# Side-chain chemistry of a minibinder against a bacterial isomerase

A site built largely from β-strands poses a problem of matching: nonpolar side chains lie among acidic and basic ones, and a binder must cover the former without stranding the latter away from water or a partner. Here the site belongs to bacterial trans-2,3-dihydro-3-hydroxyanthranilate isomerase, and the binder is a 71-residue minibinder. All structures and all effects of sequence changes are inferred by computation, not measured.

Target sequence: MHNYVIIDAFASVPLEGNPVAVFFDADDLPPAQMQRIAREMNLSESTFVLKPRNGGDALIRIFTPVNELPFAGHPLLGTAIALGAHTDNHRLYLETQMGTIAFELERQNGSVIAASMDQPIPTWTALGRDAELLKALGISDSTFPIEIYHNGPRHVFVGLPSIDALSALHPDHRALSNFHDMAINCFAGAGRRWRSRMFSPAYGVVEDAATGSAAGPLAIHLARHGQIEFGQPVEILQGVEIGRPSLMFAKAEGRAEQLTRVEVSGNGVTFGRGTIVL

Starting binder sequence: VTFPPVRVRSPADFRALAAELRRLLETSPEAFQALVQATDKRSLTSAQFEEYMDVVARFRRKQLKRILGRR

In silico complex, binder last:
């Protein structure tokens, strides 16, 4: 039997943010069974906590309902918050297929209320399918170059001229299904405060509540295209249109030619806990 | 600390909510959190929601000051 918790990541209030199911002591579960459990839970992701193999605090495997991911944002942040309840440490090192990710925990009155994670430095290129994507989104242009970032998942960014234009998007999800192995991140804002929406048939979601692995790349994208300076934190509000407001903070340090650190932060709150009979 | 459910039915209701959130931001993190949890966000207009989220973001920045606090 395995205990699990559900953390609402990038939220401080239950039923907001992006839920992740965190399964403890999962060393005896075959990966195929982990995948079937993730499908059963039917959250954006579920994580499985295993014994560390490279000196970290735990080894984490991350599953969508349909596939395993080498890295993800909110699932790892939620996992760090869940694991933080079992230690007094303010730092955790979680092993993933993309390497060991460092987390810094924030506590209030003994409880873990937030975490910050270092993310893999992404690479990026032009998408090369701009007209097809714009048609699928039902818009005629992007306010930014349409580029795809890779930090495990692949994230495309499309700029909208206003929050109203962003909120009015009604994508053709059948057409979006032709964009394999990537997520479409639409954003609008100014200065340090940005709204985003993420659509990804390829990653098993119609619209994601909080896409932490895209938050770092968005900070880079904004800095590269002159909206902020590198090293400036940005606030990213996602999930509003689906009733799950999620607040992410991202910071990209260095410069475009040599990024030195990508950091994503947010709150998390326990929504529920349980035990599976497996 | 808990609050009864908060529903915004008028501009005056929102001004009261926003003022109380701003006050609690400076005085009581626990009460701020409880009031956020009690607030029916669906009762806010789009403009009210944006102002509400600005206050919430300031509170979250304070909570994360050590992590976010550089420059």
């Amino acid at each position: 039997m395995h205990n699990y918790v559900i953390i609402d990541a990038f939220a401080s209030v239950p039923l907001e943010g992006n839920p992740v199911a965190v399964f403890f002591d999962a060393d005896d579960l075959p990966p195929a069974q982990m995948q079937r459990i993730a499908r059963e839970m039917n959250l954006s992701e579920s994580t499985f906590v295993l014994k560390p193999r490279n000196g970290g605090d735990a080894l984490i495997r991350i599953f969508t309902p349909v596939n395993e991911l080498p890295f993800a944002g909110h699932p790892l942040l939620g996992t760090a918050i869940a694991l933080g309840a079992h230690t007094d440490n303010h730092r955790l090192y979680l092993e993933t297929q993309m390497g060991t990710i460092a987390f810094e925990l924030e506590r209030q009155n003994g409880s873990v209320i937030a975490a910050s994670m270092d993310q893999p430095i992404p690479t990026w290129t032009a998408l090369g399918r701009d007209a097809e994507l714009l048609k699928a989104l039902g818009i005629s242009d992007s306010t930014f170059p349409i580029e795809i970032y890779h930090n495990g998942p692949r994230h495309v960014f499309v700029g909208l001229p206003s929050i109203d234009a962003l909120s009015a998007l009604h994508p053709d999800h059948r057409a979006l299904s032709n964009f394999h192995d990537m997520a479409i991140n639409c954003f609008a804002g100014a200065g340090r405060r940005w709204r985003s929406r993420m659509f990804s048939p390829a990653y098993g979601v119609v619209e994601d509540a909080a896409t932490g692995s895209a938050a770092g790349p968005l900070a880079i994208h904004l800095a590269r295209h002159g909206q902020i300076e590198f090293g400036q934190p940005v606030e990213i509000l996602q999930g509003v249109e689906i009733g799950r407001p999620s607040l992410m903070f991202a910071k990209a340090e260095g410069r475009a030619e040599q990024l030195t650190r990508v950091e994503v932060s947010g709150n998390g709150v326990t929504f529920g806990r349980g035990t599976i009979v497996l | 600390v808990t609050f009864p459910p908060v529903r915004v039915r008028s501009p005056a209701d929102f001004r009261a909510l926003a003022a109380e959130l701003r006050r609690l931001l400076e005085t009581s993190p626990e009460a701020f959190q409880a009031l956020v949890q009690a607030t029916d966000k669906r009762s806010l207009t789009s403009a009210q929601f944006e102002e509400y989220m600005d206050v919430v973001a300031r509170f979250r920045r304070k909570q994360l000051k050590r992590i976010l606090g550089r420059r």

The binder lays its helix 3 across the strands, while helix 2 meets a target loop around Ser12 and Val13. Each candidate makes one swap in the running best, initially the starting design. Swapped residues always belong to the binder, and the partners they contact belong to the target.

## Helix 3 on the target's strands

The first candidate, p.Leu64Lys, replaces a helix 3 leucine that rests against Ala114 and Phe249. Its predicted grip on the target is far looser than before. The model cannot place the variant reliably, so its contacts are unknown, but pressing a charged amine into a nonpolar patch is probably costly.

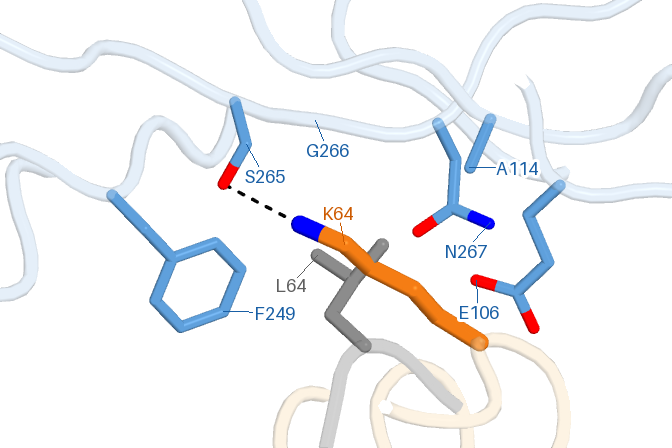
The p.Leu64Lys swap near target Ala114 and Phe249, with the old side chain gray, the new one orange and target residues blue. In every panel, a dashed line is a polar contact in that particular model; a bond that most other predictions lack is treated as absent in the text.

In p.Arg61Asn, the outgoing arginine forms a salt bridge with Glu235 and lies against Phe249. Compared with the running best, predicted binding is at a large disadvantage. No dependable binding geometry emerges. Asparagine is short and neutral, and presumably cannot replace the ion pair.

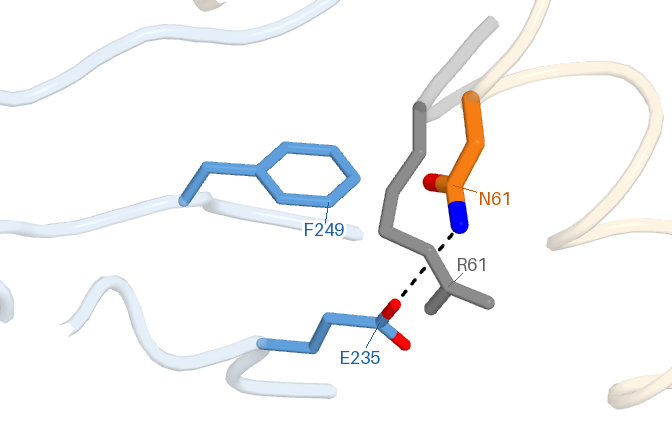
The p.Arg61Asn swap with target Glu235 and Phe249.

The swap p.Gln63Arg alters a glutamine that touches Ile113 and hydrogen-bonds to Asn267. The modelled interface binds worse, and the variant's placement is uncertain. Arginine is longer and its side chain only donates hydrogen bonds, which may not suit a spot that glutamine fits.

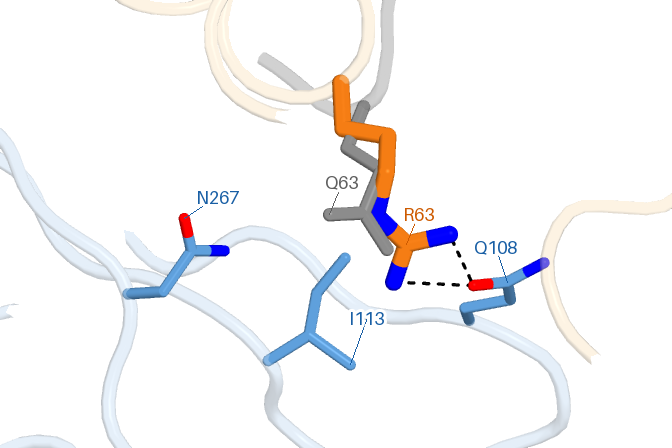
The p.Gln63Arg swap with target Gln108, Ile113 and Asn267.

Further along the helix, p.Leu68Thr removes a leucine that leans on Phe249. This variant is expected to bind less avidly than the running best. It has no reliable pose, but threonine plausibly covers less of the aromatic ring, and it is also a poorer helix former.

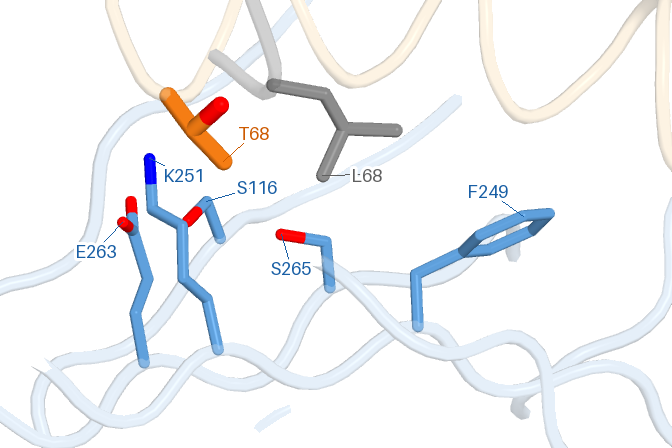
The p.Leu68Thr swap near target Phe249 and Lys251.

Next door, p.Ile67Leu exchanges an isoleucine that contacts Ala115 and Ser116 for its isomer. Predicted affinity rises above the running best, and the swap is carried forward. Leu67 retains both partners and also reaches Glu104, Glu106 and Ala114. Elsewhere, binder Arg60 gains a hydrogen bond to the Phe10 backbone and packing with Ala11 and Asn267. Moving the branch point outward probably lets the side chain spread over the strands and the helix seat more closely.

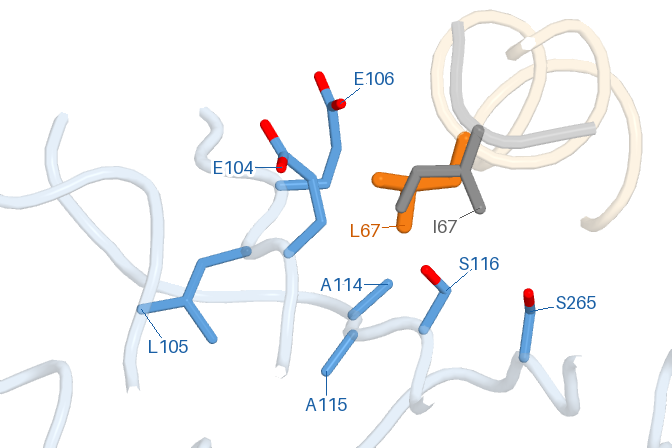
The p.Ile67Leu swap with target Glu104, Glu106, Ala114, Ala115 and Ser116.

## Charged and polar contacts of helix 3

The candidate p.Arg66Glu reverses the charge of an arginine that pairs with Glu104 and Glu106, packs against the former and hydrogen-bonds to the Leu105 backbone. It is predicted to be a much weaker binder than the running best. The model finds no convincing arrangement for the complex. Repulsion among neighbouring carboxylates is the likely cause.

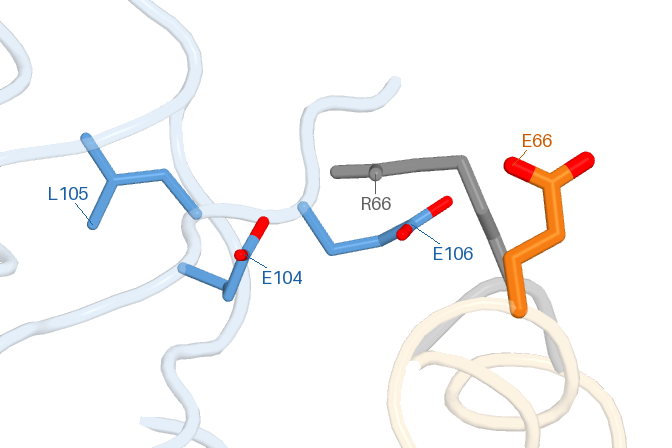
The p.Arg66Glu swap with target Glu104, Leu105 and Glu106.

With p.Arg66Gly, the same side chain and its links to the acidic pair are removed altogether. The computed grip is looser than before. Gly66 only grazes Glu106, and binder Arg70 loses its salt bridge with Glu263, along with a like-charge approach to Arg261. The penalty is milder than with glutamate, consistent with losing an attraction without adding a repulsion, although glycine may also loosen the helix.

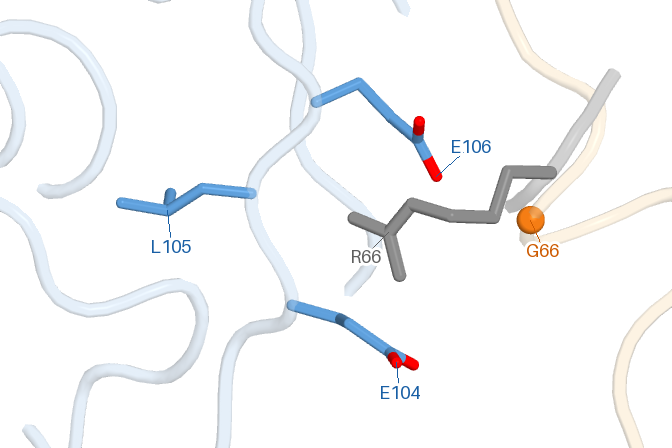
The p.Arg66Gly swap with target Glu104, Leu105 and Glu106.

The swap p.Gln63Glu turns the amide that meets Ile113 and Asn267 into a carboxylate. Against the running best, predicted binding is about a tie, and glutamine stays. Glu63 preserves both the packing and the hydrogen bond, while some binder contacts with target residues 10 to 16 shift. Similar length and an oxygen able to accept a hydrogen bond may be what this position requires.

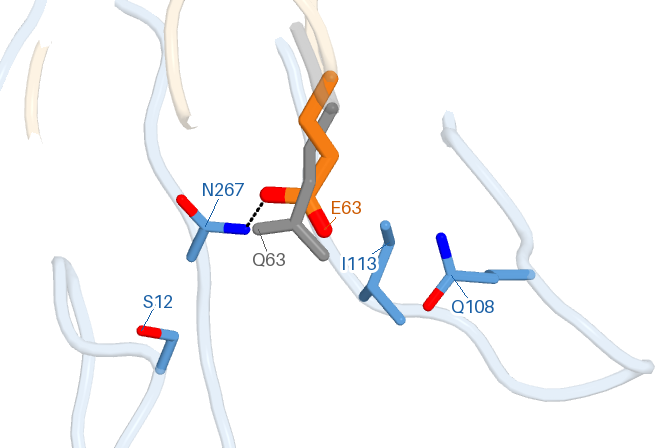
The p.Gln63Glu swap with target Ile113 and Asn267.

In p.Arg61His, an imidazole replaces the arginine that bridges to Glu235 and packs on Phe249, close to the like-charged Arg192. The interface is predicted to bind worse. His61 only brushes Glu235 and Phe249, and binder Val36 and Gln37 lose contact with Val13. Histidine, shorter and mostly neutral, seems unable to sustain the salt bridge.

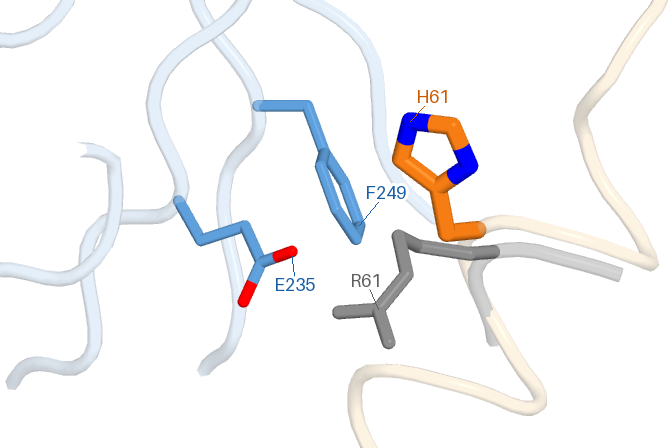
The p.Arg61His swap with target Glu235 and Phe249.

## Helix 3 beside Leu237 and Ile113

The candidate p.Met53Phe puts an aromatic ring in place of a methionine that touches Leu237. It is expected to bind more avidly than the running best, and becomes the new running best. Phe53 contacts Leu247 as well as Leu237, although the binder's Leu68 backbone gives up a hydrogen bond to Lys251. The broad, rigid ring probably covers the two leucines better than a flexible thioether can.

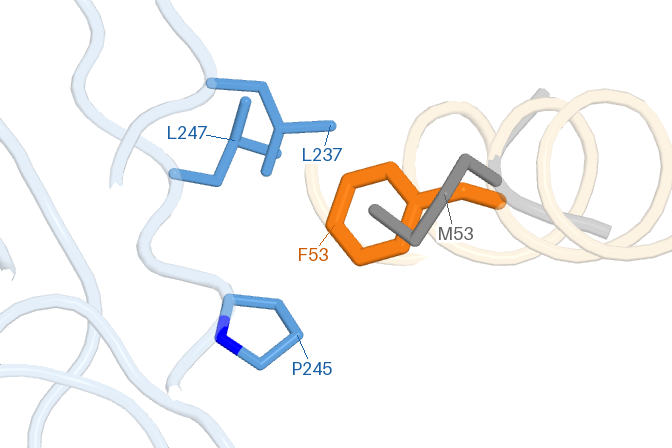
The p.Met53Phe swap with target Leu237, Pro245 and Leu247.

The swap p.Gln63Leu replaces a glutamine that now hydrogen-bonds to both Gln108 and Asn267 while resting on Ile113. Predicted affinity sinks far below the running best, and no trustworthy pose is obtained. Leucine could suit Ile113, but its side chain cannot hydrogen-bond. Together with the arginine and glutamate results, this suggests a need for a polar group of glutamine's reach.

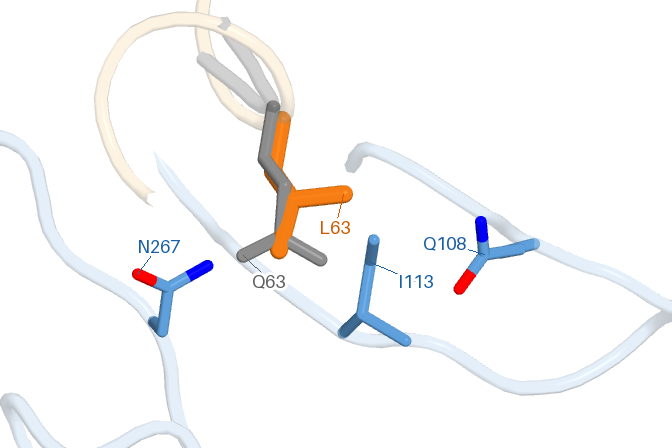
The p.Gln63Leu swap with target Gln108, Ile113 and Asn267.

## Helix 2 and its neighbours on the target

In helix 2, p.Val36Ala trims a valine that packs against Val13 in the target loop. The variant is modelled as a much weaker binder than the running best. Ala36 scarcely reaches Val13. The lost nonpolar contact may help hold helix 2 on the loop, though valine could also support the binder's own fold.

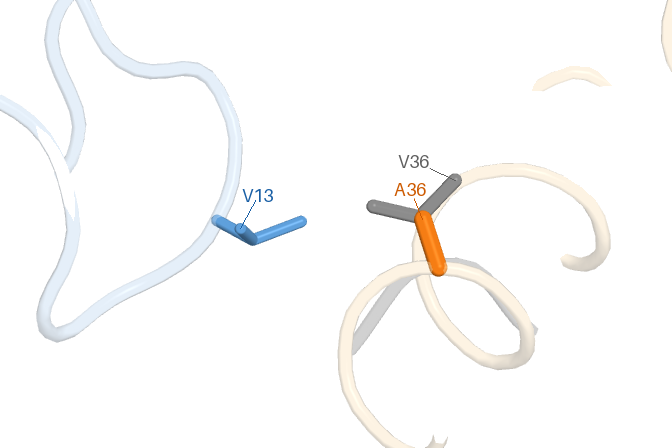
The p.Val36Ala swap with target Val13.

Earlier in that helix, p.Pro29Leu replaces a proline that makes only glancing contact with Gln108. The predicted grip is far looser than before. Leu29 finds no stable partner, and binder Gln37 loses its packing against Pro14. These contacts hardly explain so large a drop; proline's constrained backbone may help set the position of helix 2.

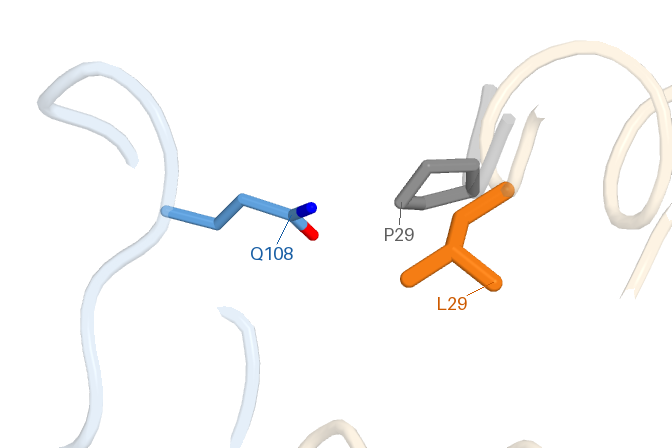
The p.Pro29Leu swap with target Gln108.

The candidate p.Pro29Tyr puts a larger, aromatic residue at the same position beside Gln108. In predicted binding, the running best holds a large advantage. Tyr29 does pack against Gln108, but binder Gln37 again leaves Pro14, and binder Arg60 trades its contacts with Phe10 and Ala11 for a hydrogen bond to Ser12. Both replacements thus point to a likely structural role for proline, which an added contact does not make up for.

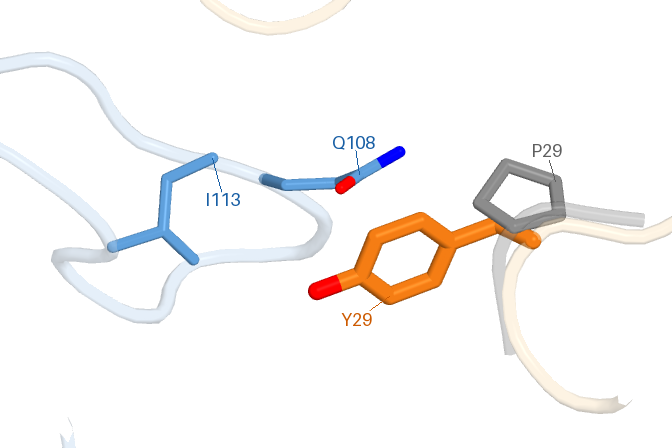
The p.Pro29Tyr swap with target Gln108 and Ile113.

## The middle of helix 3, around Phe249

The swap p.Arg61Gly deletes the side chain that pairs with Glu235 and covers Phe249. The computed interface binds far worse. Gly61 is barely in contact with Phe249, and other contacts shift: binder Phe53 moves from Leu247 to Pro245, and helix 2 loses packing on Val13 and Pro14. Losing the ion pair and stiffness in the helix may both contribute.

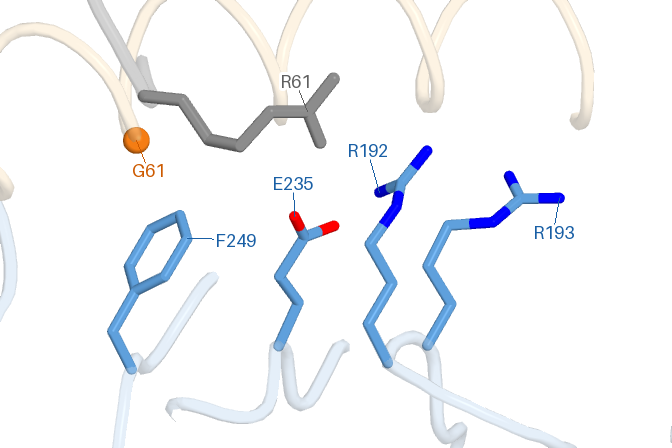
The p.Arg61Gly swap with target Glu235 and Phe249.

With p.Arg61Leu, a hydrophobic residue takes the arginine's place against Glu235 and Phe249. The variant is expected to bind much less avidly than the running best. Leu61 still packs on Phe249, but the salt bridge is gone and the same helix 2 contacts are lost. Since asparagine, histidine and glycine also fare worse, a long, positive side chain that reaches Glu235 appears to matter more than packing alone.

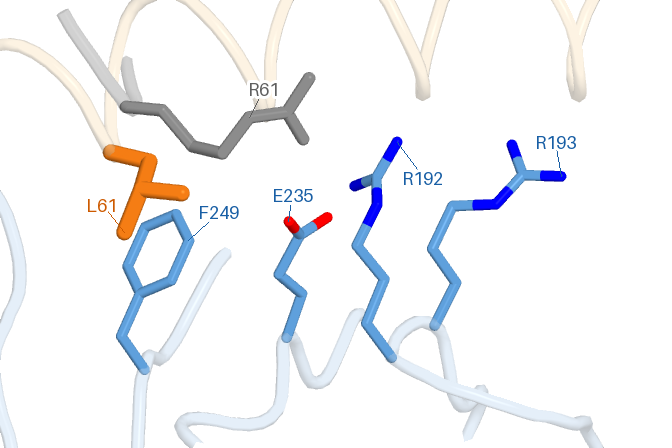
The p.Arg61Leu swap with target Glu235 and Phe249.

The candidate p.Arg60Val shortens an arginine that hydrogen-bonds to Asn267 and the Phe10 backbone and packs against Ala11, Ser12, Leu247, Phe249 and Asn267. Predicted affinity rises above the running best, and the swap is kept. Val60 forgoes the hydrogen bonds but still touches Leu247, Phe249 and Asn267, while binder Phe53 gains Pro245 and binder Phe59 gains Ser12. A compact nonpolar group probably spares the cost of partly burying a charge and lets neighbouring rings settle closer.

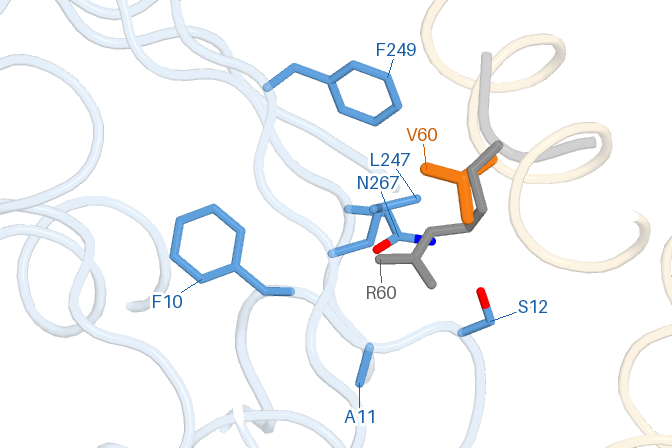
The p.Arg60Val swap with target Phe10, Ser12, Leu247, Phe249 and Asn267.

## What the target wants from a binder

The best design overall is p.Met53Phe/p.Arg60Val/p.Ile67Leu. It is predicted to bind far better than the starting design, and its interface is modelled with confidence.

Final binder sequence: VTFPPVRVRSPADFRALAAELRRLLETSPEAFQALVQATDKRSLTSAQFEEYFDVVARFVRKQLKRLLGRR

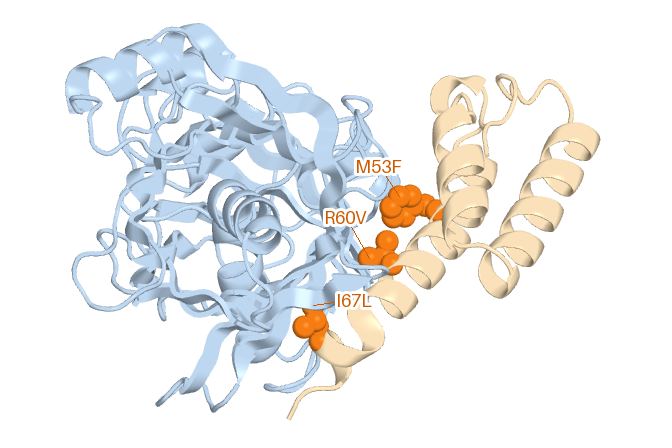
The final complex, with the target pale blue, the binder pale orange and side chains that differ from the start as orange spheres.

The predictions favor a nonpolar stripe along binder helix 3: an aromatic ring at position 53 over target Leu237, Pro245 and Leu247, a compact valine at 60, leucines at 64 and 68 against Phe249, and leucine at 67 over Ala114 and Ala115.

Beside that stripe, they favor matched polar groups: arginine at 61 for target Glu235, arginine at 66 for Glu104 and Glu106, and glutamine or glutamate at 63 for Asn267. On binder helix 2, they favor keeping Val36 against target Val13 and leaving Pro29 in place. Binder Lys41, Glu50, Asp54 and Arg70 form modelled salt bridges with Glu16, Arg195, Arg193 and Glu263, respectively, but no swap tests their worth.

The predictions argue against a positive charge at 60 or 64, an acid at 66, short or neutral residues at 61, leucine or arginine at 63, and smaller side chains at 36 or 68. Extra contacts are no guarantee of tighter predicted binding, and a hydrogen-bonding arginine can be worth giving up where its surroundings are largely nonpolar.